# A minibinder against an actinomycete VOC family protein

The target is a VOC family protein from Actinomycetes.

Target sequence: MTTGNPHSQSVIPRVFVREPAGFVTFLRDIFGAQGEFHDGRPADVVIGDSVIMVSGIEERGEFPAFLYIYVENADAAFHRALDAGAESLEEPADMFYGDRRAMIRDPFGNILQIAHRVV

Starting minibinder: KEIWPKGFVIYLEKEGGKNYVVVTVTLAVREPDEEPESKTRTFKYYLPPGLSEEERIRETVKAQQKAAKEFMEIAEAS

The predicted pose of the binder on its target:
């Protein structure tokens, strides 16, 4: 059996937030992410087939992330995010390129686009 | 021929003291009776200095949509 490379991504985004443990919890609640934050090192957080690294701000500065995240249902994830304290920037709408997409500012200052493919 | 996006990677890049929005678009392209192929292309757009956060977000969304449109047109024409 070939296990291969469990992640086929050549680029792993790094996200820096003031409250990284809380952010990881938010990602788990909204996007079904897997991972835990422990002080002293970045957390590897798995969202679907992708990994991001979450750190506190002491390493970099205050440059918020801008992520495009595919989910099963963009409307549902958008509303879960609002219930968790996110700010609506764009309500779910069908884009010309075939995705249904919403956009939020999460409670940690990042810009997240949430989408699923419209068949 | 069918064409649809599979992914967007968006980030800011600083080069020579200037900021850019870099958008990498991955498309699936399927010719009739064939398996889909993935194609990837990176677009880079100058980001003027002095933008507010709201303006930067708006410009980033514009760049993402422009990249998607341009690449889908390229893929359709080939």
């Amino acid at each position: 059996m070939t296990t291969g490379n469990p992640h086929s991504q050549s680029v792993i985004p790094r996200v820096f937030v003031r409250e990284p443990a809380g952010f990881v919890t938010f990602l788990r609640d909204i996007f079904g992410a897997q991972g835990e934050f422990h002080d002293g090192r970045p957390a590897d957080v798995v969202i679907g087939d992708s990994v991001i690294m979450v750190s506190g701000i002491e390493e970099r500065g205050e440059f918020p992330a801008f992520l495009y995240i595919y989910v099963e249902n963009a409307d549902a994830a958008f509303h879960r995010a609002l219930d968790a304290g996110a700010e609506s920037l764009e309500e779910p709408a069908d884009m010309f390129y075939g995705d249904r997409r919403a956009m939020i500012r999460d409670p940690f200052g990042n810009i997240l686009q949430i989408a699923h493919r419209v068949v | 021929k069918e064409i649809w996006p599979k992914g967007f990677v968006i980030y800011l890049e600083k080069e020579g003291g200037k900021n850019y929005v870099v958008v990498t678009v991955t498309l699936a392209v399927r010719e009739p009776d064939e398996e889909p192929e993935s194609k990837t292309r990176t677009f880079k757009y100058y980001l003027p200095p002095g933008l507010s956060e709201e303006e930067r977000i708006r410009e980033t969304v514009k760049a993402q949509q422009k990249a998607a449109k341009e690449f889908m047109e390229i893929a359709e024409a080939s």

All structures and changes in binding described here are computed, not measured.

## The first strand and the helix

The first round applies I10E/E53I to the binder. Strand residue Ile10 rests against target Phe66, while Glu53, on the helix, forms a salt bridge with target Arg105. The variant is predicted to bind far more loosely than the starting sequence, which remains the working design. No reliable pose emerges; placing a charge against an aromatic ring and removing an ion pair could each contribute.

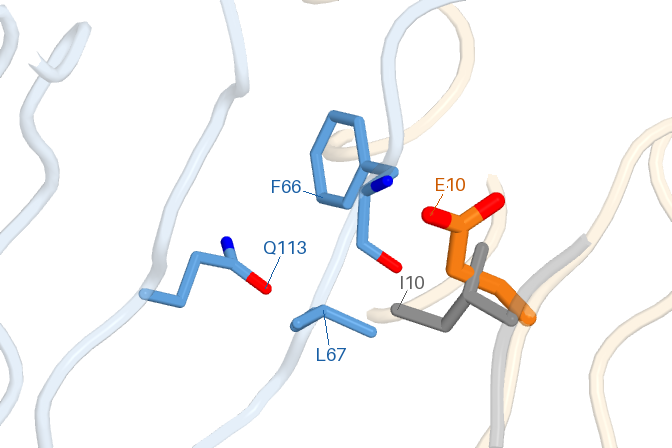
I10E laid onto the earlier pose near target Phe66, Leu67 and Gln113, with the old side chain gray, the new one orange and target residues blue. Each close-up shows one of several predicted models, with close polar atoms joined by dashes; the text goes by what most predictions agree on, which may be fewer bonds.

Helix residue Ala68 touches target Tyr97. When A68V is introduced, the predicted complex is tighter, and the substitution is kept. Valine reaches both target Phe96 and Tyr97, and this added nonpolar contact probably outweighs the loss of binder Gln64's hydrogen bond to Tyr97.

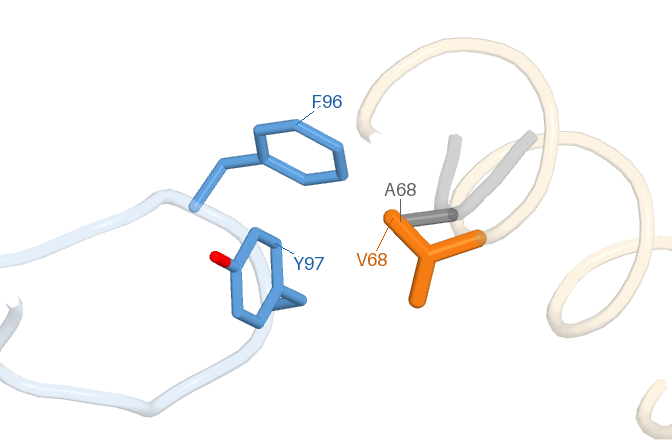
A68V beside target Phe96 and Tyr97.

T60I/V68A reverses that substitution and replaces Thr60, which lies against target Phe66. Predicted affinity falls sharply, with no dependable pose. Since the starting design docks with Ala68, suspicion falls on Ile60, perhaps too bulky or missing threonine's hydroxyl.

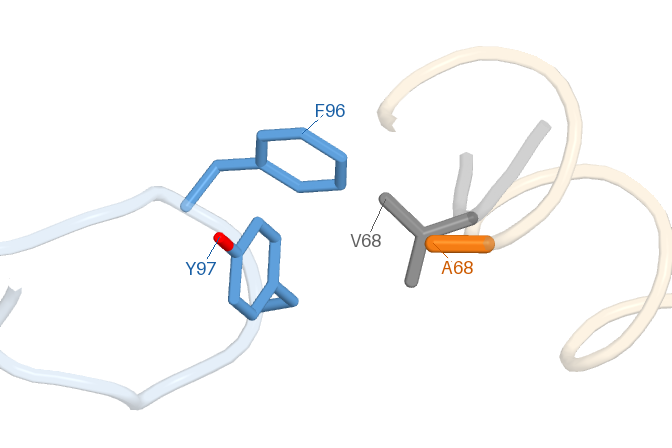
V68A beside target Phe96 and Tyr97.

## Contacts with target Arg117, Arg101 and Val11

W4F/Q65D alters Trp4, which leans on target Arg117, and Gln65, which touches target Phe96 and hydrogen-bonds to Arg101. Modelled binding is reduced. Both replacements keep their partners, and Asp65 forms a salt bridge with Arg101. However, binder Gln64 loses its bond to that arginine, and binder Leu12 leaves target Phe63, so the new ion pair may come at the expense of existing contacts.

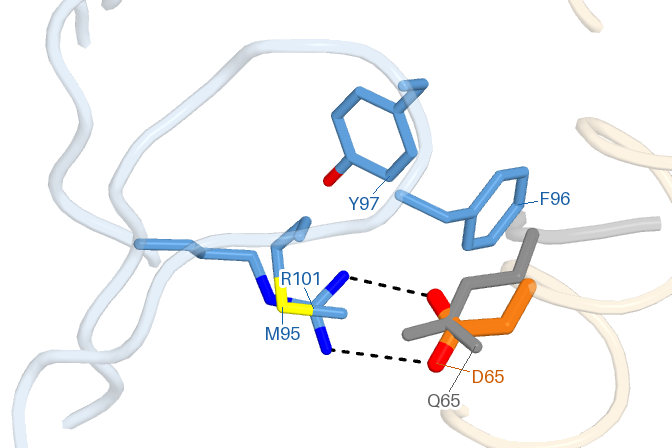
Q65D among target Met95, Phe96, Tyr97 and Arg101.

V9F enlarges a strand residue that contacts target Val11. The variant is expected to be on par with the working design and is not adopted. Phenylalanine also reaches target Pro13, but the extra contact brings no evident benefit.

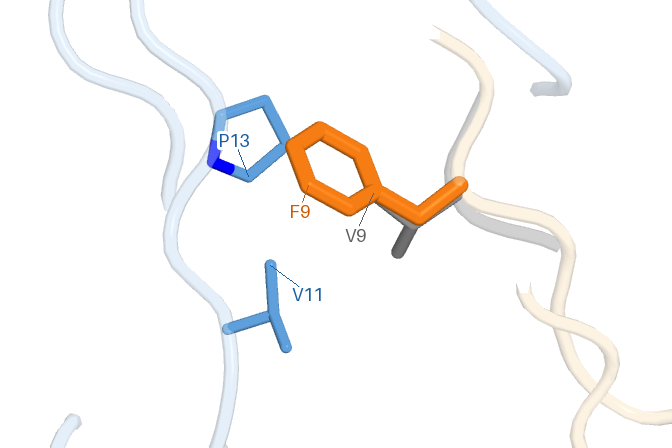
V9F beside target Val11 and Pro13.

## The strand near target Tyr70

In W4S/K6L/F8V/Q65D, Trp4 and Gln65 change again, alongside Lys6, which grazes target Tyr70, and Phe8, which meets target Tyr68 and Tyr97. The computed complex is much weaker, and its geometry is uncertain. Removing two aromatic side chains plausibly costs contact area, although no single substitution can be blamed.

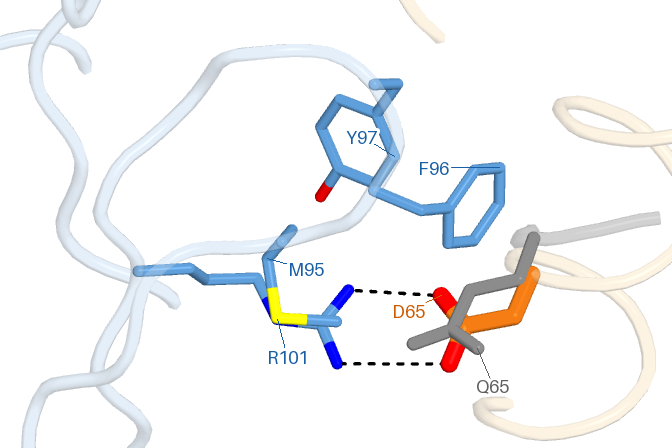
Q65D with target Met95, Phe96, Tyr97 and Arg101.

After K6W/K69Q, which replaces the lysines beside target Tyr70 and Phe96 respectively, predicted affinity is lower. Trp6 still only brushes Tyr70, Gln69 retains Phe96, and binder Gln64 loses contact with target Tyr68. The large ring appears to add little, but these contacts do not clearly explain the decline.

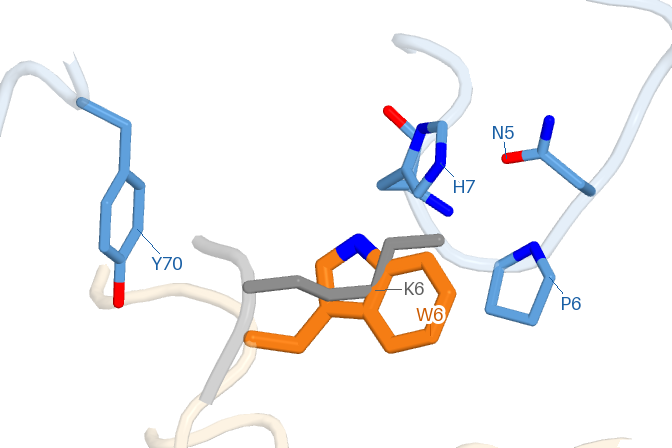
K6W near target Asn5, Pro6, His7 and Tyr70.

## Around target Phe66 and Tyr68

I10M exchanges the isoleucine on target Phe66 for a more flexible side chain. Predicted binding is essentially unchanged, so Ile10 stays. Methionine preserves the contact, and binder Ile57 now also touches Phe66, suggesting that either nonpolar residue can serve at position 10.

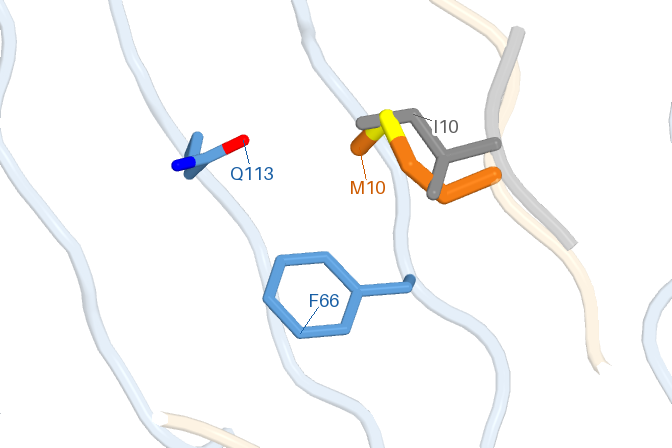
I10M beside target Phe66 and Gln113.

Q64W replaces a helix glutamine that rests on target Tyr68 and hydrogen-bonds to Arg101 and Gln113. The variant is predicted to be far looser than the working design and has no credible pose. Tryptophan probably crowds this site and cannot reproduce the amide's hydrogen bonds.

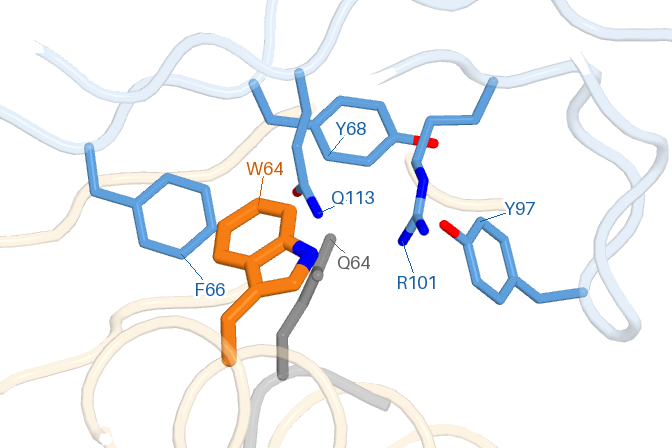
Q64W among target Phe66, Tyr68, Tyr97, Arg101 and Gln113.

L12Y/K14N/I57V changes Leu12, on target Phe63; Lys14, which has no stable partner; and Ile57, on target Ile111. The modelled complex is tighter, and all three enter the working design. Tyr12 spans target Phe63 and Phe66, Asn14 skims Glu62, and Val57 touches Met103 and Ile111. Binder Asn19 and Val61 also gain contacts with Phe63 and Phe66 respectively, while binder Gln64 switches a hydrogen bond from target Gln113 to Tyr97. Broader coverage of the two phenylalanines may explain the gain, which belongs to the set as a whole.

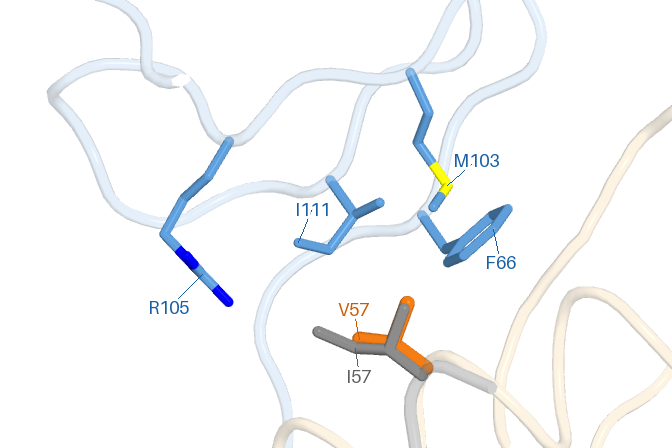
I57V among target Phe66, Met103, Arg105 and Ile111.

## Target Tyr70 and the Phe96–Tyr97 loop

G7K/F8Q/Q65M/K69Y involves both strand and helix. Gly7 lies just within reach of target Tyr70, Phe8 contacts Tyr68 and Tyr97, Gln65 contacts Phe96 and Arg101, and Lys69 contacts Phe96. Predicted affinity is higher, and the set is carried forward.

Lys7 hydrogen-bonds to target Ser50, and Gln8 keeps Tyr68 while bonding to Tyr70. Met65 gives up the Arg101 bond but covers Phe96 and Tyr97, and Tyr69 rests on Phe96, which binder Val68 no longer touches. Binder Ile10 gains target Tyr68, and binder Leu47 gains target Phe63. Polar partners for the target's hydroxyls and nonpolar cover for its aromatic loop plausibly act together.

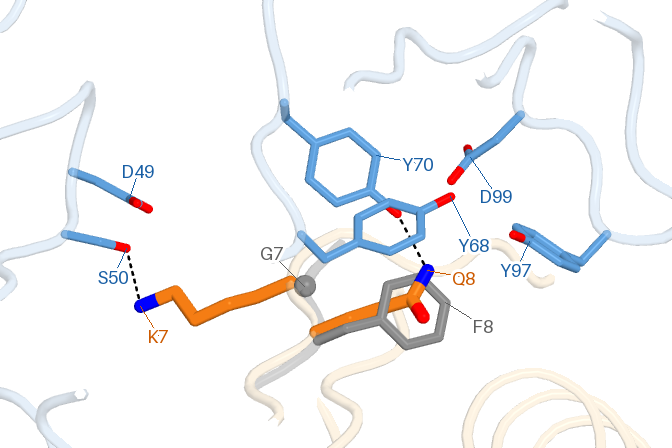
F8Q and G7K near target Asp49, Ser50, Tyr68, Tyr70, Tyr97 and Asp99.

## Strand packing from target Tyr97 to Phe63

P5A/I10V/Y12W alters Pro5, which touches target Tyr97 and bonds through its backbone to Tyr70; Ile10, on target Phe66 and Tyr68; and Tyr12, on target Phe63 and Phe66. Modelled binding is greatly reduced. Trp12 extends to target Pro64, Ala65 and Ile111, and Val10 keeps its partners, but Ala5's backbone now bonds to Tyr97. Binder Gln8 loses its Tyr70 bond, and binder Val9 leaves target Val11 and Pro13. Despite some added helix contacts, the strand may have shifted unfavorably.

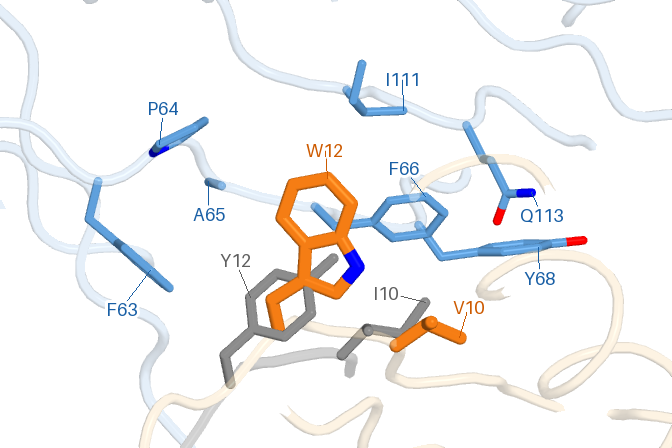
Y12W and I10V near target Phe63, Pro64, Ala65, Phe66, Tyr68, Ile111 and Gln113.

Y12L alone restores leucine where tyrosine spans target Phe63 and Phe66. The variant is predicted to bind far more loosely, and no convincing pose is found. Earlier designs dock with Leu12, so the interface seems to have become dependent on tyrosine's reach as other positions changed.

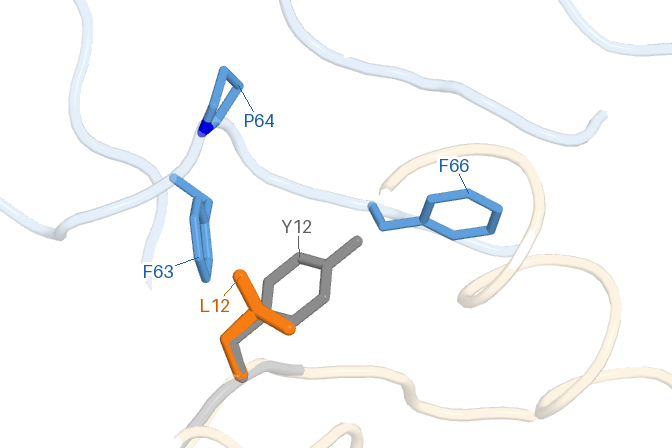
Y12L laid onto the earlier pose beside target Phe63, Pro64 and Phe66.

P5K/K6V/I10Y replaces Pro5, against target Tyr70 and Tyr97; Lys6, at the fringe of Tyr70; and Ile10, against Phe66 and Tyr68. The computed complex is much weaker and cannot be placed reliably. Losing proline's rigidity or crowding position 10 could be responsible.

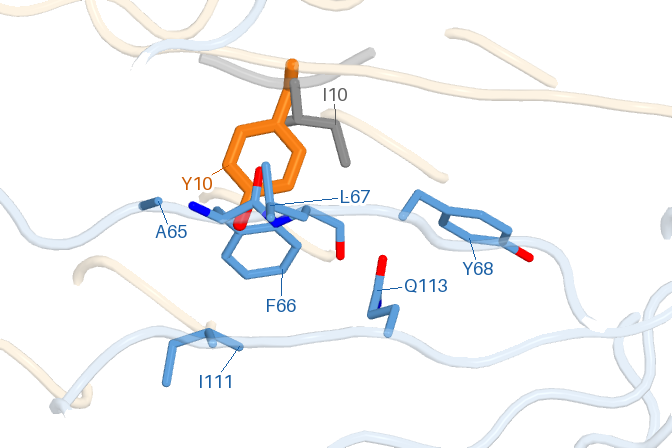
I10Y laid onto the earlier pose near target Ala65, Phe66, Leu67, Tyr68, Ile111 and Gln113.

## The helix face

R56M/V57I changes Arg56, which lies on target Phe63, and Val57, which touches target Met103 and Ile111. Predicted affinity rises, and both substitutions are retained. Met56 adds target Pro64, while Ile57 keeps valine's partners. Although binder Ile10 loses target Tyr68 and binder Val61 loses target Phe66, an uncharged chain probably suits the Phe63–Pro64 surface, and isoleucine may fill its site more fully.

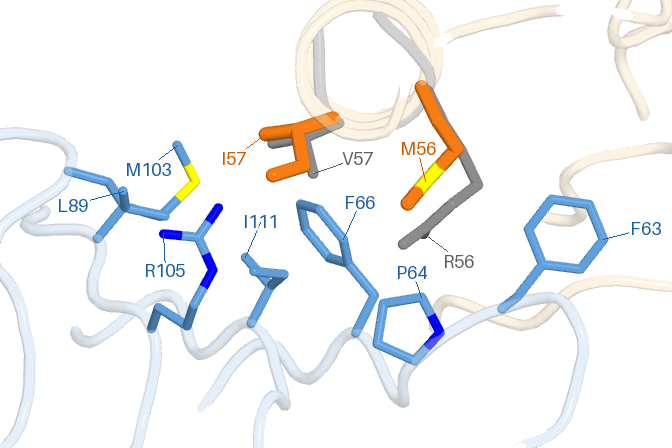
V57I and R56M near target Phe63, Pro64, Phe66, Leu89, Met103, Arg105 and Ile111.

Q64E puts a charge on the residue that contacts target Tyr68 and hydrogen-bonds to Tyr97 and Arg101. Modelled binding is greatly reduced, leaving no trustworthy pose, and Gln64 stays. Glutamate is similar in size but cannot donate hydrogen bonds, and Arg101 may not offset the cost of shielding its charge from water.

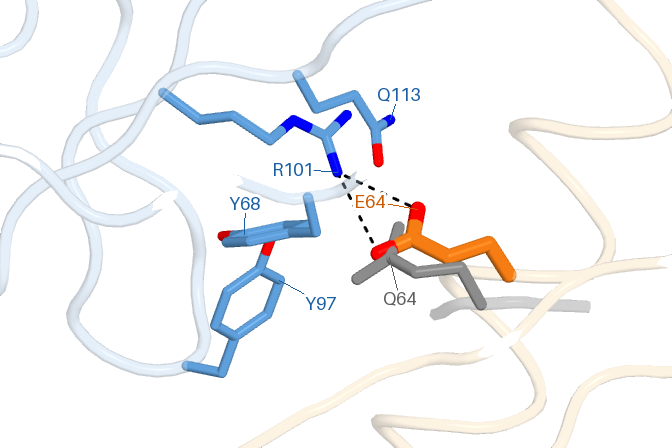
Q64E among target Tyr68, Tyr97, Arg101 and Gln113.

## What the target asks of a binder

The best design, produced by R56M/V57I, has a confidently modelled interface and is predicted to bind far better than the starting sequence.

Final sequence: KEIWPKKQVIYYENEGGKNYVVVTVTLAVREPDEEPESKTRTFKYYLPPGLSEEEMIRETVKAQMKAVYEFMEIAEAS

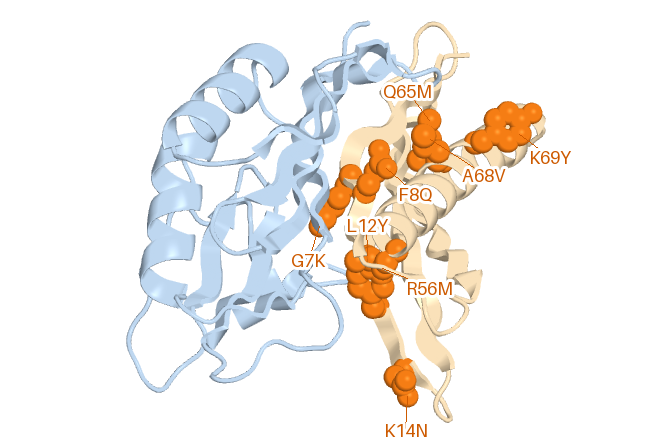
The final complex, with the target pale blue, the binder pale orange and side chains that differ from the start as orange spheres.

The predictions favor nonpolar and aromatic cover over two target patches. Around target Phe63 and Phe66, the binder uses tyrosine at 12, isoleucine at 10 (methionine is tolerated when tried), methionine at 56 and threonine at 60, with Ile57 and Val61 covering neighboring Met103 and Ile111. Over target Phe96 and Tyr97, it uses Pro5, Met65, Val68, Tyr69 and Met72.

Between these patches, the predictions favor neutral hydrogen-bonding side chains, above all binder Gln64, with Gln8 facing target Tyr70. At the margins, binder Glu53 and Glu54 pair with target Arg105, and binder Trp4 rests on target Arg117.

The models argue against tryptophan or glutamate at 64, a return to leucine at 12, and probably isoleucine at 60. Combinations that remove Pro5 or Trp4, or that place glutamate or tyrosine at 10, also fare poorly, though their individual effects are unresolved. Additional contacts appear most useful when they leave the strand's fit intact and preserve the bond between binder Gln64 and target Arg101.